# Editing an antibody Fv against a Burkholderia pentapeptide repeat protein

The binder, an antibody Fv, covered a patch of strands and adjoining loops on a pentapeptide repeat-containing protein from Burkholderia cepacia, possibly a single domain of it. All structures and effects on binding were computed rather than measured.

Target: MNDVDFSHSICLLAGSLNHCNVRRSKFAGANFDGRFLGVRFEDCDFEKSSLKSTALGSTCFLNCNFSGAKMNGAMARAAIFEKCSFDRANMKKAVLLGCTFNECTFDGAEFHNGSLVGCKFIGNRPSDAQLGNTMI

Starting design: VH: EVQLLESGGGLVQPGGSLRLSCAASGFSISISNMSWVRQAPGKGLEWVSAINVYIRTTYYADSVKGRFTISRDNSKNTLYLQMNSLRDEDTAVYYCAKMEETDIHYWMDDWGQGTLVTVSS VL: DIQMTQSPSSLSASVGDRVTITCQASQDIYNFLNWYQQRPGKAPKLLIFEASKLHTGVPSRFSGSGSGTDFTFTISSLQPEDIATYYCQQDLINLFTFGQGTKLEIK

Predicted structure:
């Protein structure tokens, strides 16, 4: 899937994208619901999108924008984020297990009351103040 | 019907090498996470290695790290375990297993019948 | 690493008995726990996943409960075919460690 625009939509594509590559696509302001397994997102825009009810299994994000995204209560396992922005993202109560954040940004991101067990941060990480009482 | 058939076990001297194979049928290993689990004679199950095909990442137990390599050949639908620098404590029946997952949970759903590796002087 | 400790290491029970096996994790693993049965001379078989969910085709006499660090596996009425070794296994982290096993025998 390349060069599609779902900006500000209710995105019910979970499951139908499993094992797919998604490139240069816009999901800004989209409201996601459901589960993704084995998806690759490259050069995609998730700015101010909602992933609150979303679960991400073994999904890769390369050069994706999550700035201002609502990820509170989101779930992820074994996800890889490379060169992604989480600036100003709401990640409170997120359960992120065994994920890798390589060369990501977190300016103004909030990580409270969640879990980051098994996660790696390479090149940059959230501050202790941003992490709060998140389980590590 | 999912079937897993391990092969390549045998007798080897300490310091030697073996490559185990796990031929899969009824599913594609290109979209399935896989694991190796071993069981020494009269002992319990010990997880050895796993591969996550979606993020192309491999995992190893500390007891085998640096000596064993998990790999696959998608065109042959076959999983491998390359075992180098073998030791007496590596003597075991080696099982391959097809992993099932939800978004955040994993389990080993289908298992082969195992292949015996004996490391002995 | 997450260590999984089962209790007891072995037990004997009569047909029809209620059997209980426990598993303790060295850290909080939420509900990321699976139970396997291994009959003598056979490959392991999944019985329970996510601590309490029964795998397809598994008889309802098997059940699991618990969360966090303490888990329980129960056979409500022991049958002759339940002679096996039972293993718990964590899947919270990608090291998938097993407990040491519980060998179940019938008197």
């Amino acid at each position: 899937m390349n060069d599609v625009d779902f900006s500000h939509s209710i995105c019910l594509l979970a499951g139908s994208l499993n094992h797919c590559n998604v490139r240069r696509s816009k999901f800004a302001g989209a409201n996601f619901d459901g589960r993704f397994l084995g998806v690759r997102f490259e050069d995609c825009d998730f700015e101010k999108s909602s992933l609150k009810s979303t679960a991400l299994g073994s999904t890769c994000f390369l050069n994706c924008n999550f700035s201002g995204a609502k990820m509170n209560g989101a779930m992820a396992r074994a996800a890889i984020f490379e060169k992604c922005s989480f600036d100003r993202a709401n990640m409170k109560k997120a359960v992120l297990l065994g994920c890798t954040f390589n060369e990501c940004t977190f300016d103004g991101a909030e990580f409270h009351n969640g879990s980051l067990v098994g996660c790696k941060f390479i090149g940059n990480r959230p501050s202790d103040a941003q992490l709060g009482n998140t389980m590590i | 019907e999912v079937q897993l058939l391990e092969s390549g076990g045998g007798l080897v001297q300490p310091g030697g090498s073996l490559r185990l194979s796990c031929a899969a049928s009824g599913f594609s290993i290109s979209i399935s996470n896989m694991s190796w689990v071993r069981q020494a004679p009269g002992k319990g199950l010990e997880w050895v290695s796993a591969i996550n095909v979606y993020i192309r990442t491999t995992y190893y137990a500390d007891s085998v790290k640096g000596r064993f390599t998990i790999s696959r050949d998608n065109s042959k639908n076959t999983l491998y375990l390359q075992m180098n620098s073998l030791r007496d404590e590596d003597t075991a029946v080696y099982y391959c297993a097809k992993m099932e997952e939800t978004d955040i949970h994993y389990w080993m759903d289908d298992w082969g019948q195992g292949t015996l590796v004996t490391v002995s002087s | 690493d997450i260590q999984m400790t089962q209790s007891p290491s072995s037990l004997s029970a009569s047909v029809g008995d209620r059997v209980t096996i426990t598993c303790q994790a060295s850290q909080d693993i939420y509900n990321f726990l699976n139970w396997y049965q291994q009959r003598p001379g056979k490959a392991p078989k999944l019985l329970i996943f996510e601590a309490s969910k029964l795998h397809t085709g598994v008889p309802s006499r098997f059940s699991g409960s618990g969360s966090g660090t303490d888990f329980t596996f129960t056979i409500s009425s022991l049958q002759p075919e339940d002679i096996a070794t039972y293993y718990c296994q964590q899947d919270l982290i990608n090291l998938f460690t097993f407990g040491q096993g519980t060998k179940l025998e019938i008197k």

Binder residues are marked VH or VL and numbered sequentially along each chain; unmarked residues belong to the target. Initially, CDR-H2 lay over H19, L37, G38, S58, C60, A78 and I80, and CDR-H3 ran from L37 and A55 to R77. The light chain reached R77, L97 and M135. Each step was compared with the incumbent, the best design so far.

## 1. VH I55T + VH E101I + VH Y106L

VH I55 packed against S58, C60, A78 and I80, and VH E101 against L37. VH Y106 hydrogen-bonded to S58 and lay against R77. The model suggested that these edits may render the binder less potent than the incumbent, which was kept. No reliable pose emerged. A smaller, polar threonine may have suited the largely nonpolar patch at A78 and I80 poorly, but no edit was isolated.

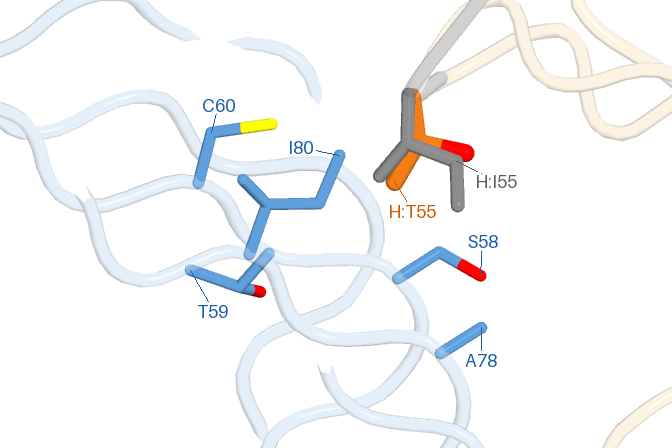
VH I55T beside S58, C60, A78 and I80, with the old side chain gray, the new one orange and target residues blue. The close-ups each come from a single predicted structure, whose polar contacts are dashed; a bond that most other predictions lack is treated as absent in the text.

## 2. VH E101R + VH D103E + VL F32Y

VH E101 touched L37, VH D103 touched A55, and VL F32 rested on L97. For predicted binding, the combination was detrimental, and it was dropped. The model could not place the variant confidently. Reversing one charge and lengthening a nearby acid may have disturbed CDR-H3.

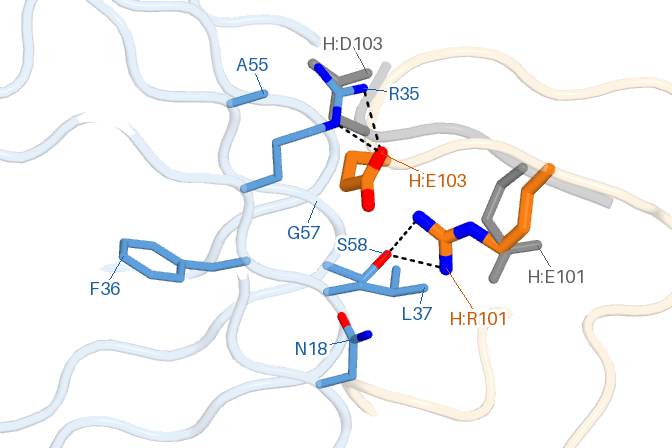
VH D103E and VH E101R near R35, L37 and A55.

## 3. VH N33L + VH I55M + VL D91E

VH N33 had no steady contact, VH I55 covered the patch from S58 to I80, and VL D91 made a backbone hydrogen bond to R77. Predicted affinity held about level as a result of these edits, and the incumbent stayed.

VH L33 grazed S58, and VH M55 exchanged A78 for T59. VL E91 kept the backbone bond and added a salt bridge to R77. Elsewhere, VH I31 gained packing and a backbone hydrogen bond with H19, and VH E101 reached G57. The conservative changes at VH 55 and VL 91 appeared tolerated, but the added contacts brought no net gain.

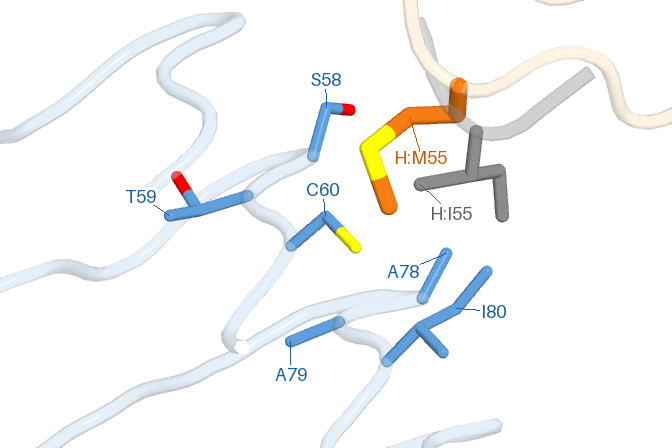
VH I55M among S58, T59, C60, A78 and I80.

## 4. VH N52Y + VH I104V + VL Y30W

VH N52 hydrogen-bonded to S58, and VL Y30 touched M135. VH I104 packed on M75, A76 and R77, with a backbone hydrogen bond to R77. For this variant, the computed strength of binding shrank sharply, and it was discarded. Its pose was uncertain. The larger rings may have crowded the interface, or valine may have underfilled the space beside M75.

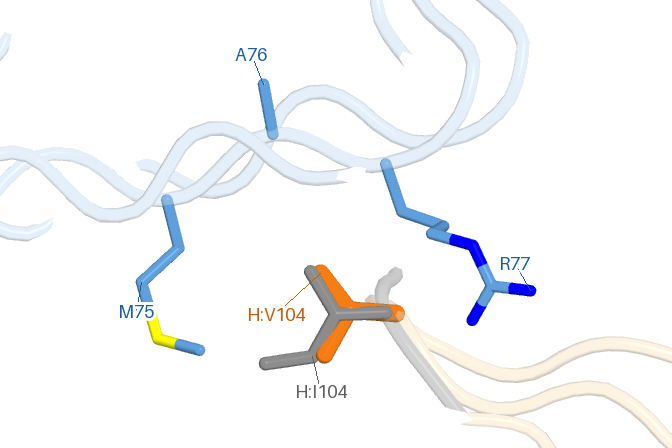
VH I104V next to M75, A76 and R77.

## 5. VH R56S + VH Y106F + VL L92P

VH R56 lacked a steady contact, VH Y106 engaged S58 and R77, and VL L92 packed on L97. The set was predicted to be a wash and was not adopted.

VH S56 stayed unengaged, and VL P92 packed on R77 instead of L97. VH F106 lost the hydrogen bond but still lay against S58 and R77, suggesting that the hydroxyl was dispensable here. VH Y54 left S58, while VH I55 traded A78 and I80 for G38, T59 and a backbone hydrogen bond to R40.

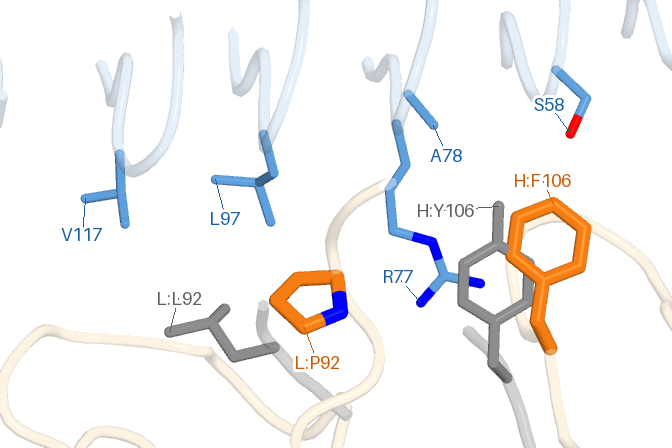
VL L92P and VH Y106F with S58, R77 and L97.

## 6. VH I31D + VH E101I + VL L92F

VH I31 had no steady contact, VH E101 touched L37, and VL L92 touched L97. The model expected binding to rise with these edits, and the variant became the incumbent.

VH D31 made no steady contact, and VH I101 remained on L37. VL F92 now spanned L97, V117 and M135. VL Y30 gained V95 and VL F32 gained M75, while VH I55 lost C60 and VL N94 lost its hydrogen bond to R77. Broader hydrophobic coverage by phenylalanine and a nonpolar partner for L37 plausibly helped, though neither was isolated. VH E101I had also appeared in step 1, so it was no guarantee of a gain.

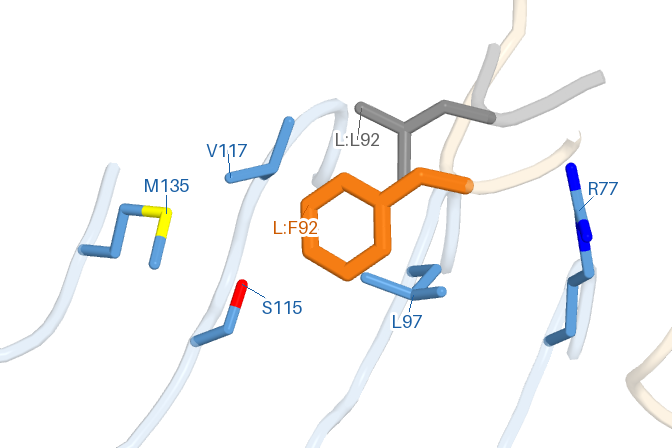
VL L92F beside L97, V117 and M135.

## 7. VH Y54D + VL Y30L + VL F32Y

VH Y54 covered H19, L37, G38 and S58. VL Y30 lay on V95, and VL F32 on M75 and L97. By prediction, the edits may render the binder far less potent, so the incumbent remained. No dependable pose was found. A short, charged aspartate seemed unlikely to replace the broad packing of VH Y54, although the VL edits could have contributed.

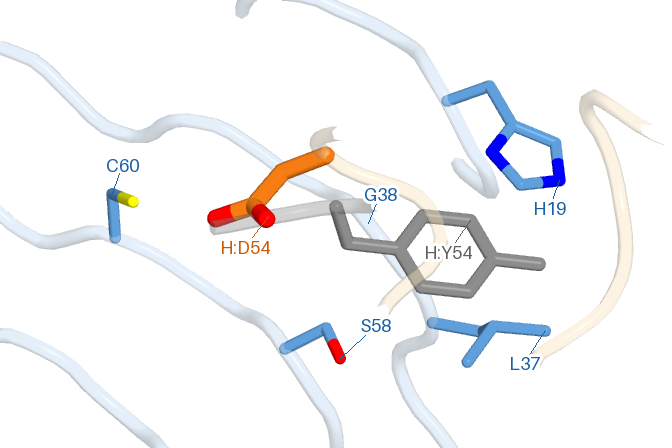
VH Y54D near H19, L37, G38 and S58.

## 8. VH Y54W + VH I55T + VL F92Y

VH Y54 spanned H19 to S58, VH I55 touched S58, A78 and I80, and VL F92 covered L97, V117 and M135. These edits were strongly detrimental to modelled binding and were rejected. The model settled on no pose. Tryptophan may have been too bulky, and the other two edits brought hydroxyls to largely nonpolar surfaces.

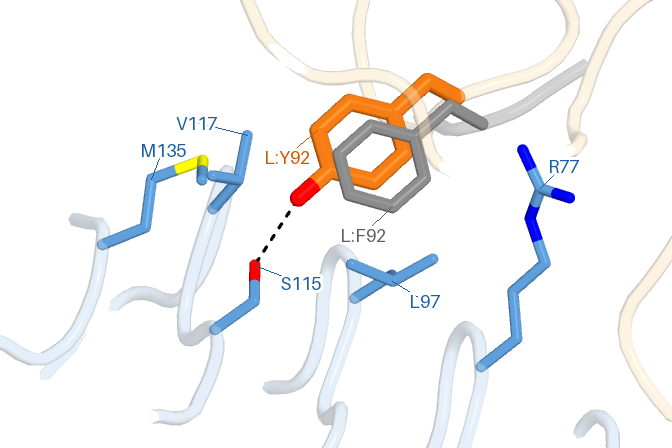
VL F92Y facing L97, V117 and M135.

## 9. VH Y54P + VH Y106I + VL F92V

VH Y54 packed around L37 and G38, VH Y106 on R77, and VL F92 on the L97 patch. As a result of the edits, predicted affinity decreased steeply, and the incumbent stood. The variant could not be placed reliably. Removing three aromatic rings probably cost packing across the site, and proline may have distorted CDR-H2.

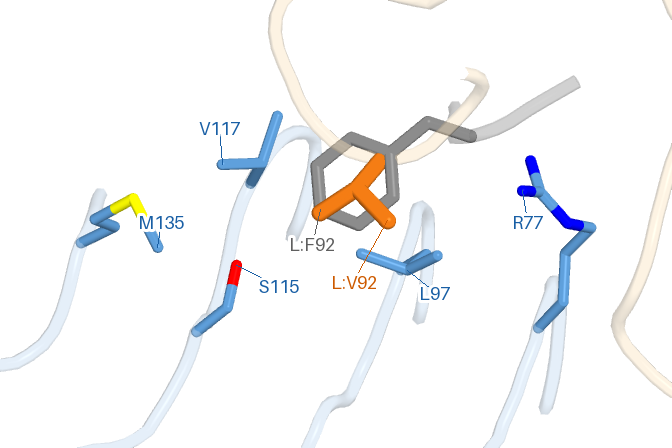
VL F92V with L97, V117 and M135.

## 10. VH Y106F + VL D28Q + VL D91K

VH Y106 lay against R77, and VL D28 only brushed M135. In this incumbent, VL D91 held R77 through a salt bridge as well as its backbone hydrogen bond. The variant's predicted binding strength shrank greatly, and it was set aside without a trustworthy pose. Because VH Y106F had been tolerated in step 5, repulsion between the new lysine and R77 was the likelier cause.

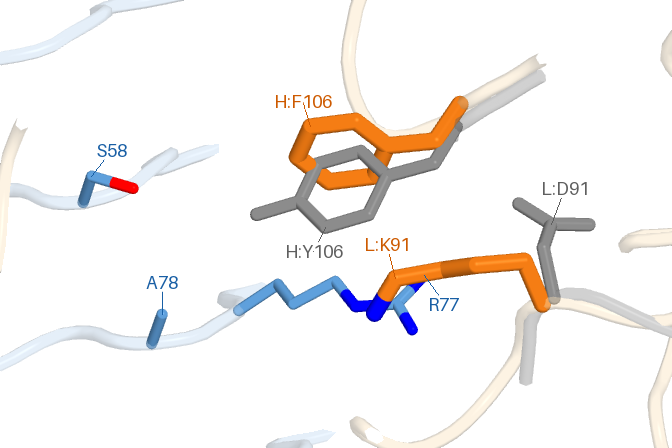
VH Y106F and VL D91K laid onto the incumbent's pose, near S58, R77 and A78.

## 11. VH I104L + VL F32N + VL F92Y

VH I104 sat on M75, A76 and R77, VL F32 on M75 and L97, and VL F92 on L97, V117 and M135. The combination was likely a major setback, by the model's estimate, and was not kept. Its placement was unresolved. Added polarity around L97 may have weakened hydrophobic packing, and leucine's different branching may have fitted poorly beside M75.

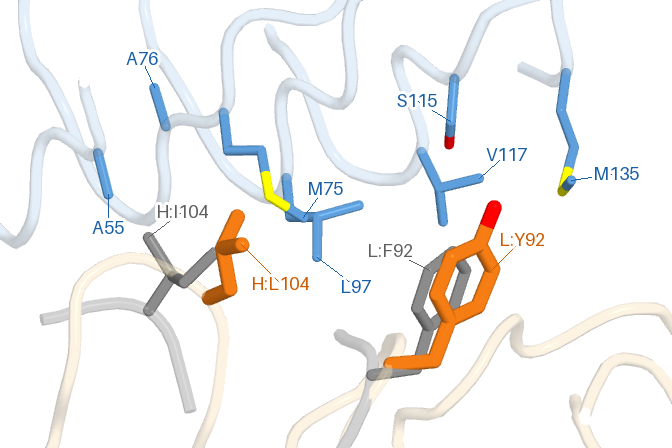
VL F92Y and VH I104L laid onto the incumbent's pose, with M75, A76, L97, V117 and M135.

## 12. VH I55T + VH Y106A + VL Y30F

VH I55 contacted S58, A78 and I80, VH Y106 contacted R77, and VL Y30 contacted V95. The model expected binding to fall substantially, leaving the incumbent in place. No convincing pose resulted. Alanine removed the ring that had lain against R77, and threonine again reduced nonpolar bulk at VH 55; either could account for the loss.

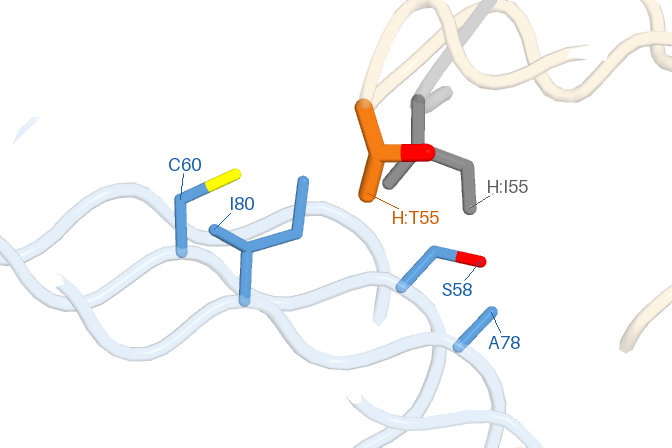
VH I55T beside S58, A78 and I80.

## 13. VH D103I + VH I104E + VL F92N

In this incumbent, VH D103 packed on R35 and A55 and formed a salt bridge with R35. VH I104 covered M75 to R77, and VL F92 the L97 patch. The model indicated that the edits may render the binder much less potent, and they were dropped. The pose was indeterminate. The chemistry appeared inverted, with a hydrocarbon facing R35 and polar groups facing M75 and L97.

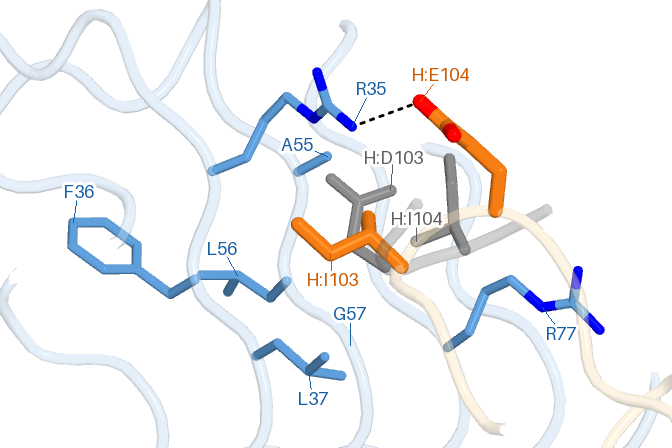
VH D103I and VH I104E near R35, A55 and R77.

## 14. VH D103P + VL D91A + VL I93K

VH D103 paired with R35 and VL D91 with R77, while VL I93 packed on L97, V117 and G118. For computed binding, this set was severely detrimental, and the incumbent was retained. No pose could be trusted. Both arginines lost their acidic partners and a charge replaced a hydrophobic contact, any of which might explain the result.

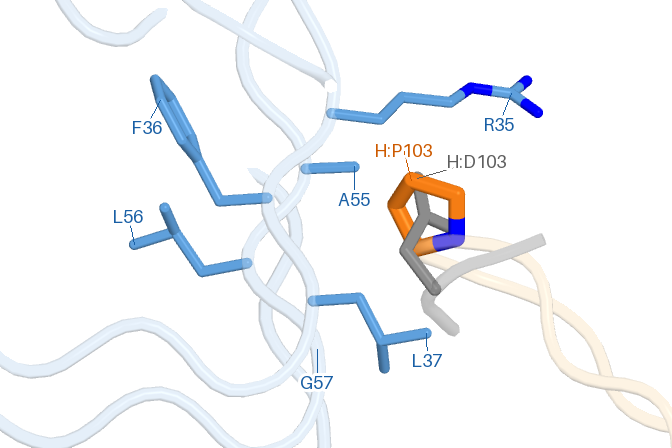
VH D103P laid onto the incumbent's pose, near R35, L37 and A55.

## 15. VH D103E + VL Y30N + VL N94Y

VH D103 engaged R35 and A55, and VL Y30 packed on V95. VL N94 lightly touched R77, G98 and G118. Predicted affinity decreased as a result of these edits, which were not carried forward.

VH E103 packed on R35, A55 and G57 but formed no salt bridge. VL N30 had no steady contact, and VL Y94 merely grazed R77. VH I104 also lost A76, and VL F32 lost M75. Glutamate's extra length may have misplaced the charge, compounding the lost packing.

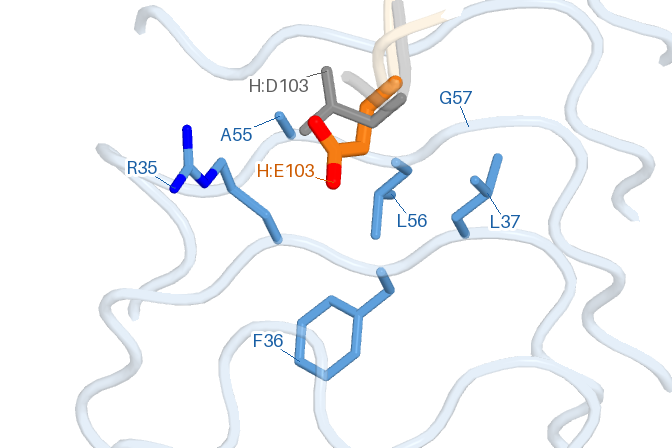
VH D103E beside R35, A55 and G57.

## 16. VH N52D + VH T57K + VL F32Y

VH N52 hydrogen-bonded to S58, VH T57 had no steady contact, and VL F32 packed on M75 and L97. For this variant, the predicted strength of binding grew, and it became the incumbent.

VH D52 kept the bond to S58, VH K57 stayed unengaged, and VL Y32 retained L97 but not M75. Elsewhere, VH D103 gained M75, VH I104 gained L97, and VL Y30 reached M135. Aspartate may have been a better hydrogen-bond acceptor, but the contacts did not single out a cause. VL F32Y had also been part of the predicted losses in steps 2 and 7.

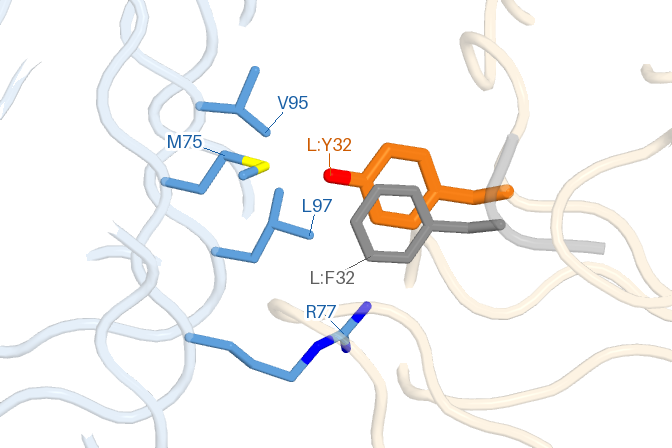
VL F32Y with M75, R77, V95 and L97.

## The final design and what the target favors

The best design came from step 16 and carried VH I31D + VH N52D + VH T57K + VH E101I + VL F32Y + VL L92F. Its predicted binding was far better than that of the starting design, with moderate confidence in the interface.

Final design: VH: EVQLLESGGGLVQPGGSLRLSCAASGFSISDSNMSWVRQAPGKGLEWVSAIDVYIRKTYYADSVKGRFTISRDNSKNTLYLQMNSLRDEDTAVYYCAKMEITDIHYWMDDWGQGTLVTVSS VL: DIQMTQSPSSLSASVGDRVTITCQASQDIYNYLNWYQQRPGKAPKLLIFEASKLHTGVPSRFSGSGSGTDFTFTISSLQPEDIATYYCQQDFINLFTFGQGTKLEIK

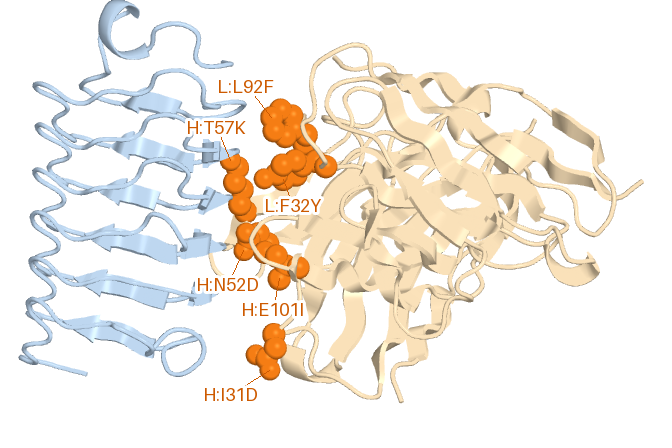
The final complex, with the target pale blue, the binder pale orange and side chains that differ from the start as orange spheres.

Because edits always came in groups, the preferences at each position are inferences. The predictions favored hydrophobic coverage: phenylalanine at VL 92 over L97, V117 and M135, with VL I93 and aromatic rings at VL 30 and VL 32 alongside. They also favored isoleucine at VH 104 on M75 to R77 and at VH 101 on L37, tyrosine at VH 54 near H19 and G38, and a sizeable nonpolar residue at VH 55 near I80. Among polar contacts, they favored aspartate at VH 103 for R35, an acid at VL 91 for R77 with a VH 106 ring against the same arginine, and a small hydrogen-bonding residue at VH 52 for S58.

The predictions argued against removing or reversing those acids, threonine at VH 55, and nonaromatic residues at VH 106. Every variant that replaced VH Y54, VH D103, VH I104 or VL F92, even conservatively, was predicted to bind more weakly.